# Mutating an antibody Fv against a Corynebacterium DUF2218 protein

The target is a DUF2218 domain-containing protein from Corynebacterium, possibly one domain of it: MLYSHALVLTQRPARYGKQMAAHFAHKLETSWDGEMGTLLFVGRGKDCDDPRFAYEGTAVVTMTCVEQGLDIVIDAPEELLSRFEGVVVRHLVRFGASEDLAVTFEQKQRAE

The starting Fv, with heavy (HC) and light (LC) chains each numbered sequentially: VH: QVQLQQSGPGLVKPSGTLSLTCAVSGASVTSAYSWSWVRQSPGRGLEWIGGILRSGTTLYSPSLKSRVTMSVDQPKNQFSLHLTSVTAADTAVYYCARQERLIMYWGQGTLVTVSS VL: DIQLTQSPSSLSVSVGDRVTITCRASQAIKFLLAWYQQKPGKAPKLLLYAARVLNSGVPSRFSGSGSGTDFTLTISSLQPEDFATYYCQHTSKKPFFGGGTKVEIK

Here is the predicted structure of the unmutated complex.
């Protein structure tokens, strides 16, 4: 079972985690507690008229402050991983443009 | 795969100190969001006792905070519980738990009996 | 501190029944709720997190709903292996548990 992982190197992980949660708060369920946050992307089915929600299943993005920066994990159906990697990359790269924030995801196999 | 292996005495005398250790493998003890101890008295529900956040901040259940301490030993990759002045009411299965993101990983549980 | 109240405290049911368990938080906790299954002599097993997301390997007959203060765990058609005690838990720095719901054979 695949999941996506990125470690975003920065001395400001909490700033970016909070900014991500705040940015999405008006259209998604989100949380941020100062050290960890979650973005909950709930699909409304492939037949949904709104393409932002036209998928099956739920993607859960967790962002955790660690010593080296912001640790990001995406748990989602495998066919959705690349889509939500793109969502996270686009937003964080824009938010961190002043420090040339690099966001690179790797898909990993979860132990059963 | 994260593994939590508990150790410590299963029998403690009244008024003594209950001491348990949770050894962590498959992840650094410093990588977790938090560490917790949870207990369950015979025939009863799960009770969160307390924990340590990654920041080092300790948080304890109000009912136990006067008797409980917890610590992380980073070189040994271990998380420990000490509960003082125990009585028969402290007889329970004790679980260590590691929270990583939204998921809690559990140790095997240790039955601790408080008896003469 | 957040208190979680589960209901019912126990229920007697048959294989094939639809089972509904509720958890009410004393304050709004958004979607930060987990559900666990526990069998005697075993550590709790995570069923759902974020109120509705199935943990890996959990059968699809389990589902969760709710946000804010009121949450529900549903087993659509109870199987013999589902007789157990179920707990809700707040996903937080102080992860208090609900009192539990024992699901037992009629």
């Amino acid at each position: 079972m695949l999941y996506s992982h990125a470690l975003v190197l920065t001395q400001r992980p909490a700033r970016y985690g909070k900014q991500m949660a705040a940015h999405f708060a008006h259209k998604l369920e989100t949380s941020w507690d100062g050290e960890m946050g979650t973005l909950l992307f709930v699909g409304r089915g492939k037949d949904c008229d709104d393409p932002r929600f036209a998928y099956e299943g739920t993607a859960v993005v967790t962002m955790t402050c660690v010593e080296q920066g912001l640790d990001i994990v995406i748990d989602a159906p495998e066919e959705l991983l690349s889509r939500f990697e793109g969502v996270v990359v686009r937003h964080l790269v824009r938010f961190g443009a002043s420090e040339d924030l690099a966001v690179t995801f790797e898909q990993k196999q979860r132990a059963e | 795969q994260v593994q939590l292996q508990q150790s410590g005495p299963g029998l403690v005398k009244p008024s003594g100190t209950l001491s348990l250790t949770c050894a962590v493998s498959g992840a650094s003890v410093t990588s977790a969001y938090s560490w917790s101890w949870v207990r369950q008295s015979p025939g009863r529900g799960l009770e969160w006792i307390g924990g340590i956040l990654r920041s080092g901040t300790t948080l304890y259940s109000p009912s136990l905070k006067s008797r409980v301490t917890m610590s992380v030993d980073q070189p040994k990759n271990q998380f420990s519980l000490h509960l003082t002045s125990v009585t028969a009411a402290d007889t329970a299965v004790y679980y260590c738990a590691r929270q990583e993101r939204l998921i809690m990983y559990w140790g095997q549980g240790t039955l601790v009996t408080v008896s003469s | 501190d957040i208190q979680l109240t589960q209901s019912p405290s126990s229920l007697s049911v048959s294989v094939g029944d639809r089972v509904t368990i509720t958890c009410r938080a004393s304050q709004a906790i958004k979607f930060l709720l987990a559900w666990y299954q526990q069998k005697p002599g075993k550590a709790p097993k995570l069923l759902l997190y974020a109120a509705r997301v199935l943990n890996s390997g959990v059968p699809s007959r389990f589902s969760g709903s709710g946000s804010g203060t009121d949450f529900t765990l549903t087993i659509s058609s109870l199987q013999p292996e589902d007789f157990a005690t179920y707990y809700c838990q707040h996903t937080s720095k102080k992860p208090f548990f609900g009192g539990g719901t024992k699901v037992e054979i009629k």

All structures and outcomes here are computational predictions, and none comes from an experiment.

## Trial 1: HC S55P

HC Ser55, in CDR-H2, only grazes target Glu35. With proline there, the design scores level with the starting sequence, which remains the parent sequence.

Proline makes no lasting contact. Elsewhere, HC Tyr33 and LC Lys93 lose hydrogen bonds to target Asp33, while HC Arg54 and Glu100 gain salt bridges to target Glu35 and Arg110. These shifts may offset each other.

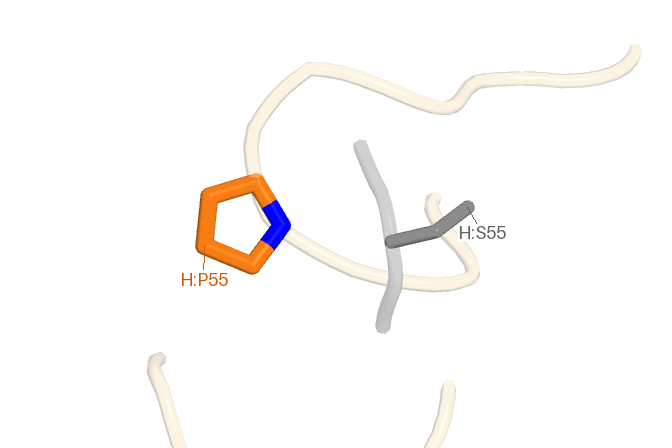
HC S55P, with the old binder laid onto the new pose and no target residue near enough to draw; close-ups show old side chains gray, new ones orange and target residues blue. In every panel, a dashed line is a polar contact in that particular model; the text counts only contacts that most of the models share.

## Trial 2: LC S56G

LC Ser56, in CDR-L2, brushes target Met1. Glycine leaves predicted binding essentially unchanged and is not kept. The faint contact disappears, so it probably contributes little.

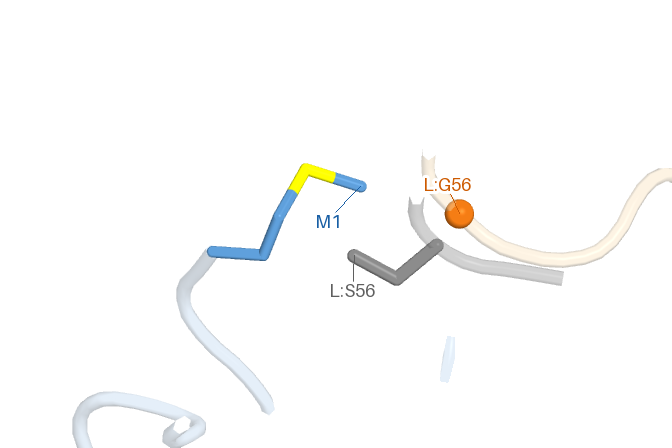
LC S56G beside target Met1.

## Trial 3: HC R54I + LC F31H+L32Q+Y49M

HC Arg54 hydrogen-bonds to the backbone of target Cys65. In CDR-L1, LC Phe31 lies across target Glu29, Thr30, Ser31, Thr38 and Leu40, and LC Leu32 rests on target Ser31. The framework residue LC Tyr49 covers target Val60. The combination scores far below the parent sequence.

HC Ile54 cannot make the side-chain hydrogen bond. LC His31 keeps much of the ring's footprint and bonds to target Thr38, but LC Gln32 hardly reaches the target and LC Met49 moves to target Asp75. Reduced hydrophobic packing is a plausible cause, though no single mutation can be blamed.

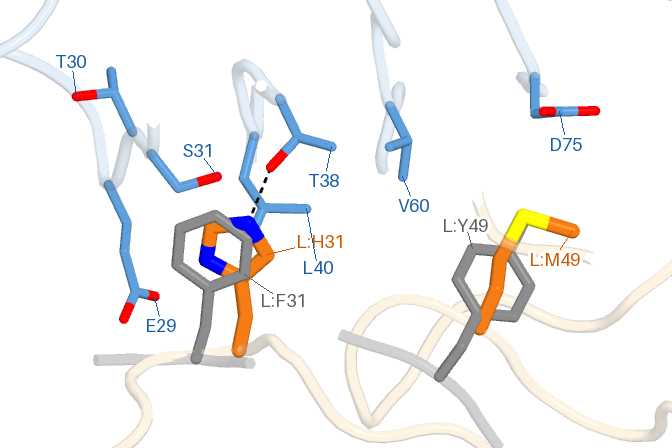
LC F31H and Y49M with target Glu29, Thr30, Ser31, Thr38, Leu40, Val60 and Asp75.

## Trial 4: HC R101G

HC Arg101, in CDR-H3, leans on target Thr62 and Val73. The glycine variant outperforms in silico and becomes the parent sequence.

Glycine only skims target Met36 and Thr62, but neighbors gain contacts: HC Arg54 with target Val66, HC Gln1 with target Ala111, and HC Ser55 with target Glu35 through a hydrogen bond. Removing a bulky side chain that has no salt bridge to the target may let the heavy chain settle closer.

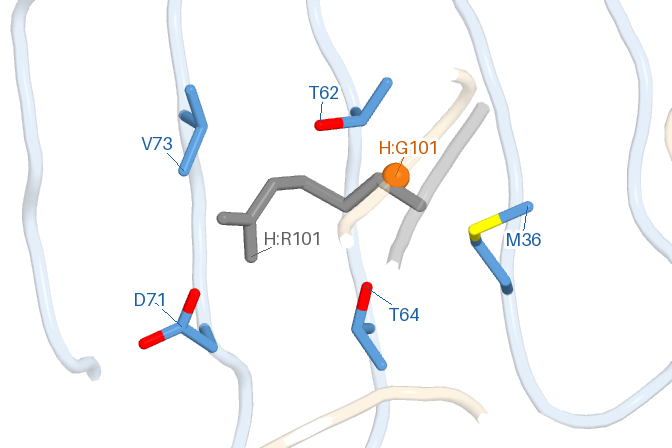
HC R101G with target Met36, Thr62, Thr64, Asp71 and Val73.

## Trial 5: HC G101R+L102H + LC F31I+V53H

HC Gly101 and Leu102 sit lightly against the target around Met36 and Thr62. LC Phe31 covers its broad patch, and LC Val53 touches target Thr58 and Val60. Together, the mutations are predicted to weaken binding severely and are dropped.

The model finds no reliable placement, so there are no new contacts to interpret. Restoring arginine undoes the previous gain, but the three other changes could also matter.

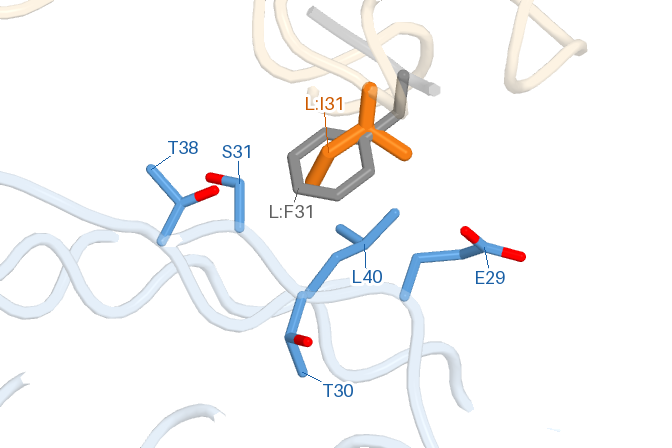
LC F31I with target Glu29, Thr30, Ser31, Thr38 and Leu40.

## Trial 6: HC Y33S+S55E+Y105K + LC S56N

HC Tyr33, in CDR-H1, hydrogen-bonds to target Asp33 and lies against Met36 and Thr64. HC Ser55 and Tyr105 bond to target Glu35 and Arg110 respectively, and LC Ser56 touches target Met1. This set underperforms in silico.

HC Ser33 loses hold of the target, HC Glu55 sits near the like-charged target Glu67, and HC Lys105 makes only glancing contacts. LC Asn56 stays on target Met1. The missing ring and the charge repulsion are both suspects, but their effects cannot be separated.

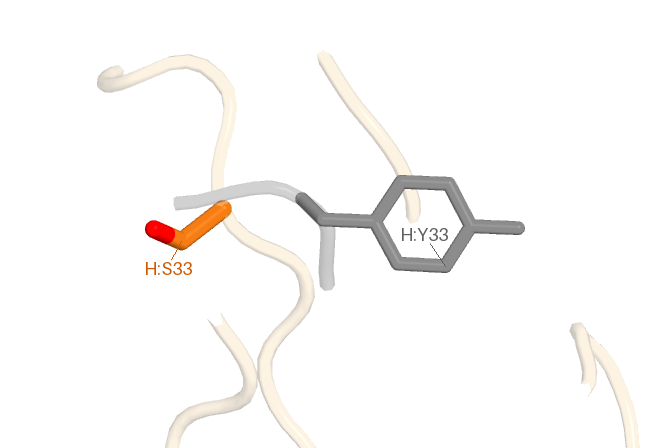
HC Y33S, with the old binder laid onto the new pose and no target residue near enough to draw.

## Trial 7: HC I103R

HC Ile103, in CDR-H3, has no stable contact with the target. Arginine is predicted to strengthen binding and joins HC R101G in the parent sequence.

The longer side chain forms a salt bridge with target Asp75 and lies against target Arg110. The new ion pair apparently outweighs the nearby positive charge, perhaps because arginines can stack when an acid is close.

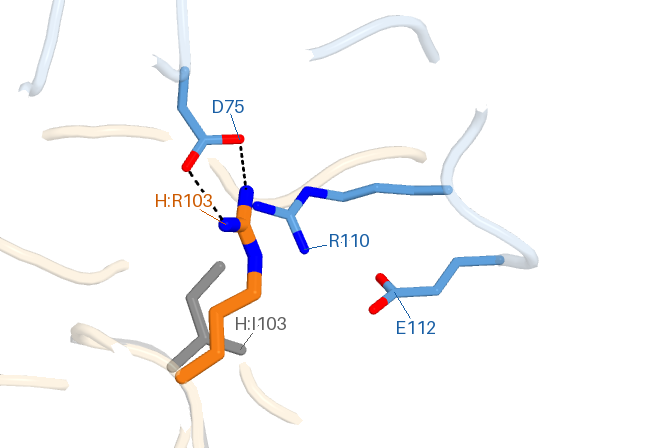
HC I103R with target Asp75, Arg110 and Glu112.

## Trial 8: HC Y33K+L53A+S55P + LC S56K

HC Tyr33 now spans target Asp33, Glu35, Met36 and Thr64. HC Leu53 grazes target Glu35, HC Ser55 hydrogen-bonds to it, and LC Ser56 rests on target Met1. The variant falls far below the parent sequence in silico.

HC Lys33 leaves the tyrosine's site and just reaches target Asp71 and Val73. HC Ala53 and Pro55 make no lasting contacts, while LC Lys56 stays on target Met1. Since HC S55P was neutral in trial 1, the lost tyrosine is a likelier cause, though it is not isolated here.

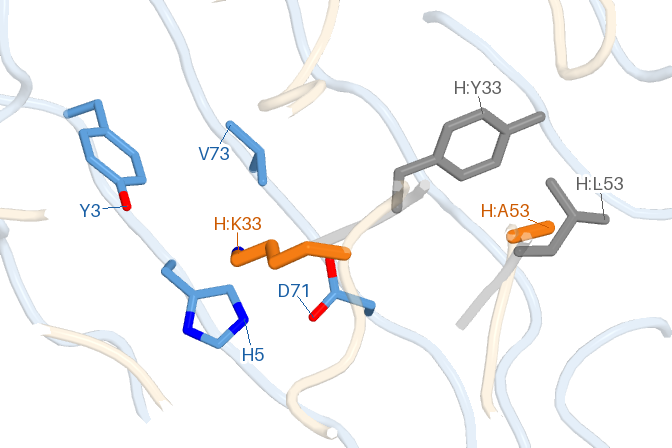
HC Y33K and L53A, with the old binder laid onto the new pose, near target Tyr3, His5, Asp71 and Val73.

## Trial 9: HC Y33T

This time only HC Tyr33 changes, with its hydrogen bond to target Asp33 and its packing on Glu35, Met36 and Thr64. Threonine is predicted to weaken binding greatly and is discarded.

Only the contact with target Met36 survives. Threonine also has a hydroxyl, but probably lacks the reach and flat surface needed to span this site.

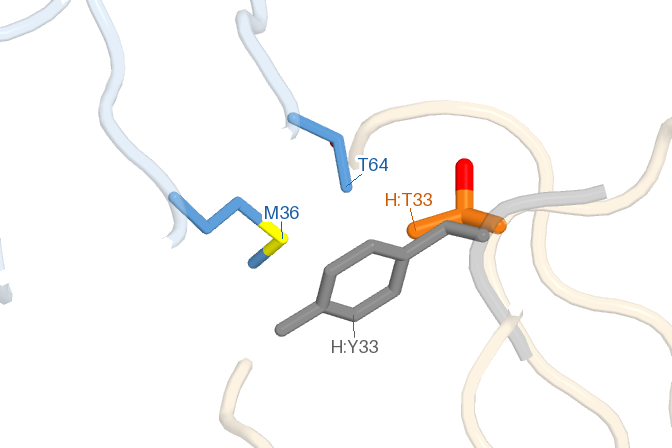
HC Y33T with target Met36 and Thr64.

## Trial 10: LC Y49Q

LC Tyr49 sets its ring against target Val60. The glutamine variant scores far below the parent sequence.

Glutamine still touches Val60 and adds a hydrogen bond to target Asp75, but LC Ser67 and Lys93 lose their bonds to target Glu29 and Asp33. The aromatic ring may help seat the light chain in a way that a flexible polar side chain cannot.

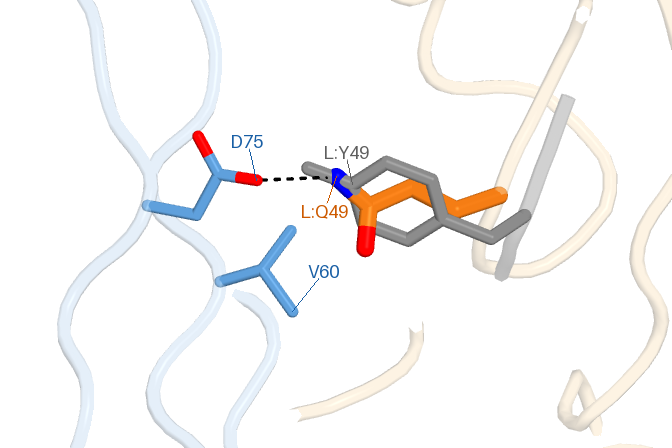
LC Y49Q with target Val60 and Asp75.

## Trial 11: HC G101L

HC Gly101 makes only faint contact with target Met36 and Thr62. Leucine underperforms by a wide margin in silico, so glycine stays.

Leucine packs against both residues, yet HC Arg54 loses its bond to target Cys65 and LC Lys93 lets go of target Asp33. As with arginine, bulk here may hold other loops off the target, or the loop may need glycine's backbone freedom.

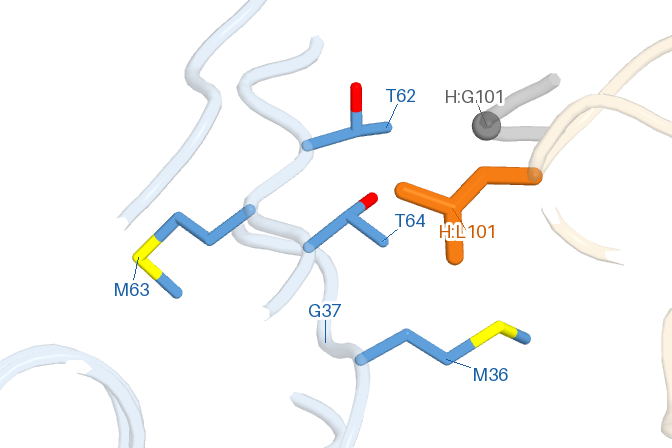
HC G101L with target Met36, Gly37, Thr62, Met63 and Thr64.

## Trial 12: HC Y105R

In the current parent sequence, HC Tyr105 just brushes target Arg110 and Glu112. Arginine scores about the same and is not adopted. It finds no stable partner despite the nearby acid, suggesting a peripheral position.

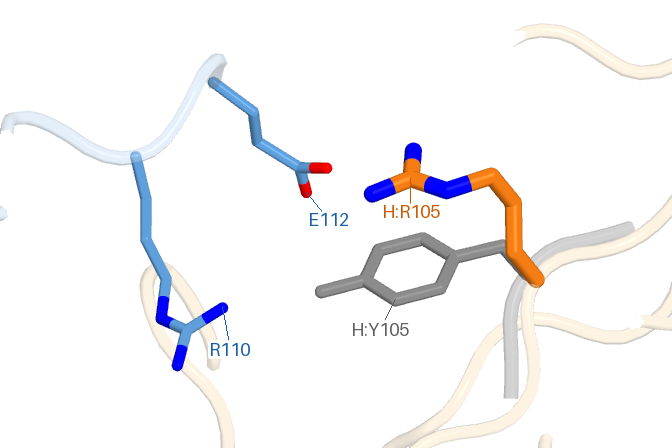
HC Y105R with target Arg110 and Glu112.

## Trial 13: LC A50P

LC Ala50, in CDR-L2, lightly touches target Leu40. Proline is predicted to weaken binding and is left out.

It packs on target Leu40 and Val60, while LC Tyr49 leaves Val60 and hydrogen-bonds to target Asp75. Proline seems to displace a more useful neighbor. As in trial 10, a bond from LC position 49 to Asp75 does not make up the loss.

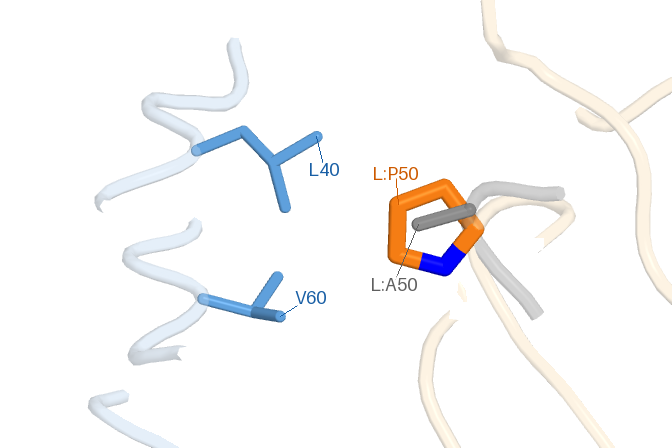
LC A50P with target Leu40 and Val60.

## Trial 14: LC R52S

LC Arg52, in CDR-L2, forms a salt bridge with target Glu29. Serine makes no clear difference to predicted binding, and the parent sequence stands.

Both the salt bridge and the LC Ser67 hydrogen bond to Glu29 vanish. The contacts do not explain this tolerance, although exposed polar pairs often gain little over contact with water.

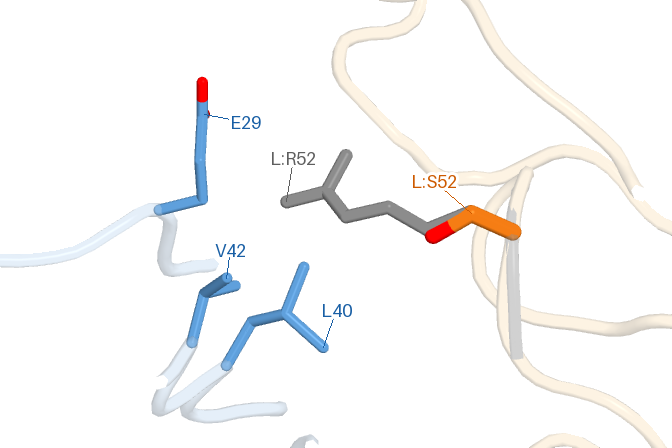
LC R52S with target Glu29, Leu40 and Val42.

## Trial 15: HC S55N

HC Ser55 hydrogen-bonds to target Glu35. Asparagine ties with the parent sequence in silico and is not carried forward.

It barely meets Glu35, which instead pairs with HC Arg54, as in trial 1. One polar contact may simply replace another.

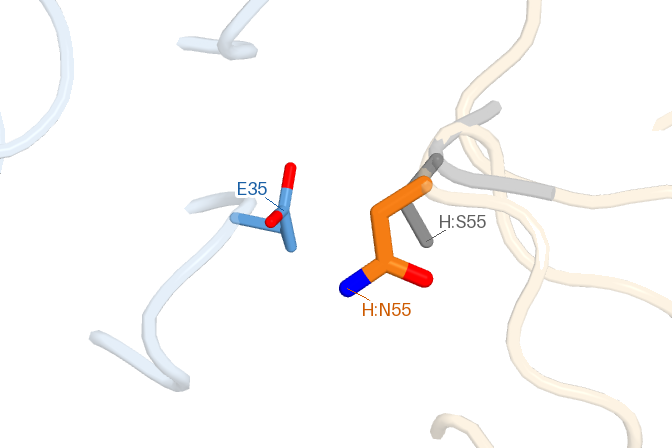
HC S55N with target Glu35.

## Trial 16: HC T30S+W35Q+R54N+S55K

HC Thr30 and Trp35, in CDR-H1, have no stable target contacts. HC Arg54 bonds to the backbone of target Cys65 and lies against Val66, and HC Ser55 bonds to target Glu35. The combination scores above the parent sequence and replaces it.

HC Ser30 and Asn54 skim the target around Val66 and Glu67, while HC Gln35 and Lys55 make no lasting contact. LC Lys93 gains packing on target Glu35. With two hydrogen bonds gone, the contacts do not account for the improvement, and no one mutation can take the credit.

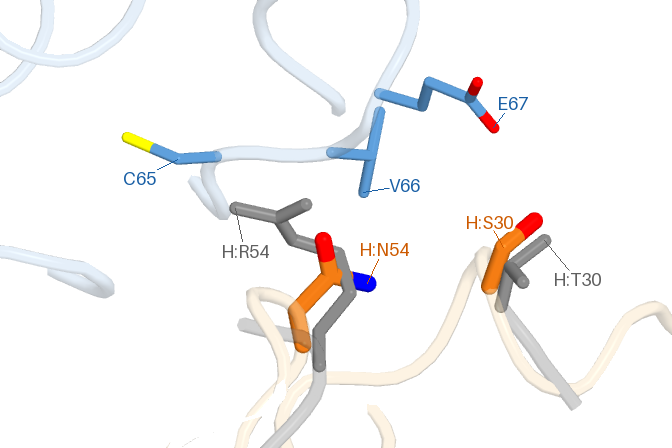
HC R54N and T30S with target Cys65, Val66 and Glu67.

## Trial 17: HC Y33P

HC Tyr33 still hydrogen-bonds to target Asp33 and covers Glu35 and Met36. With proline, the design underperforms heavily in silico, so tyrosine is retained.

Proline touches only target Thr64, and HC Leu102 loses its packing on target Thr62. Like threonine, proline is probably too short to span the site, and it has no hydroxyl.

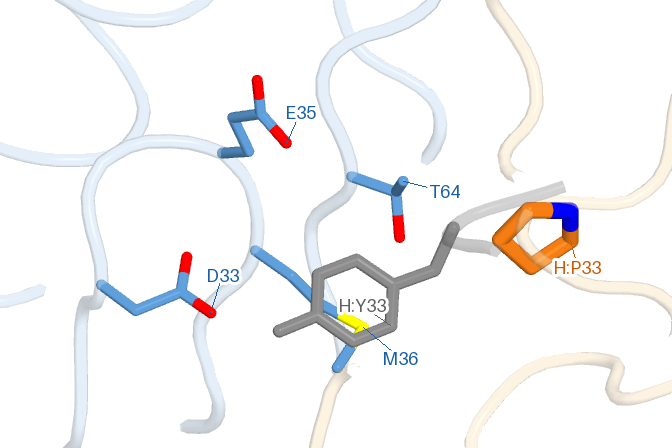
HC Y33P with target Asp33, Glu35, Met36 and Thr64.

## The final design

The best design comes from trial 16 and carries HC T30S+W35Q+R54N+S55K+R101G+I103R, with the light chain unchanged. It scores far above the starting sequence, and its interface is predicted with confidence.

Final sequence: VH: QVQLQQSGPGLVKPSGTLSLTCAVSGASVSSAYSQSWVRQSPGRGLEWIGGILNKGTTLYSPSLKSRVTMSVDQPKNQFSLHLTSVTAADTAVYYCARQEGLRMYWGQGTLVTVSS VL: DIQLTQSPSSLSVSVGDRVTITCRASQAIKFLLAWYQQKPGKAPKLLLYAARVLNSGVPSRFSGSGSGTDFTLTISSLQPEDFATYYCQHTSKKPFFGGGTKVEIK

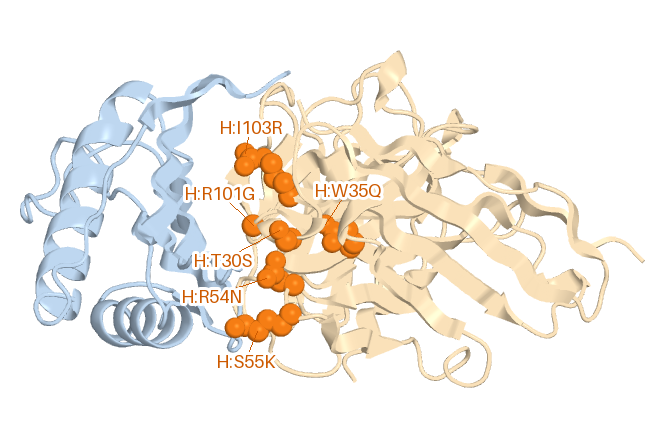
The final complex, with the target pale blue, the binder pale orange and side chains that differ from the start as orange spheres.

## What the predictions favor against this target

The predictions favor aromatic rings at key points: HC Tyr33 over target Asp33, Glu35 and Met36, and LC Tyr49 on target Val60. Single mutations support both. LC Phe31 covers the widest patch, including target Thr38 and Leu40, but is only changed in combinations. The same caveat applies to the aliphatic LC Leu32, LC Val53 and HC Leu102, which rest on target Ser31, Val60 and Thr62 respectively.

In CDR-H3, the model prefers glycine at HC 101 and an arginine at HC 103 that reaches target Asp75. LC Lys30 and Lys93 add hydrogen bonds to the target backbone at Thr30 and Asp33. HC 55, HC 105, LC 52 and LC 56 tolerate the single substitutions tried.

The predictions argue against replacing either key tyrosine, putting bulk at HC 101 or placing proline at LC 50. An acid at HC 55, close to target Glu67, is also suspect. A new local contact deserves caution when it comes at the expense of existing ones.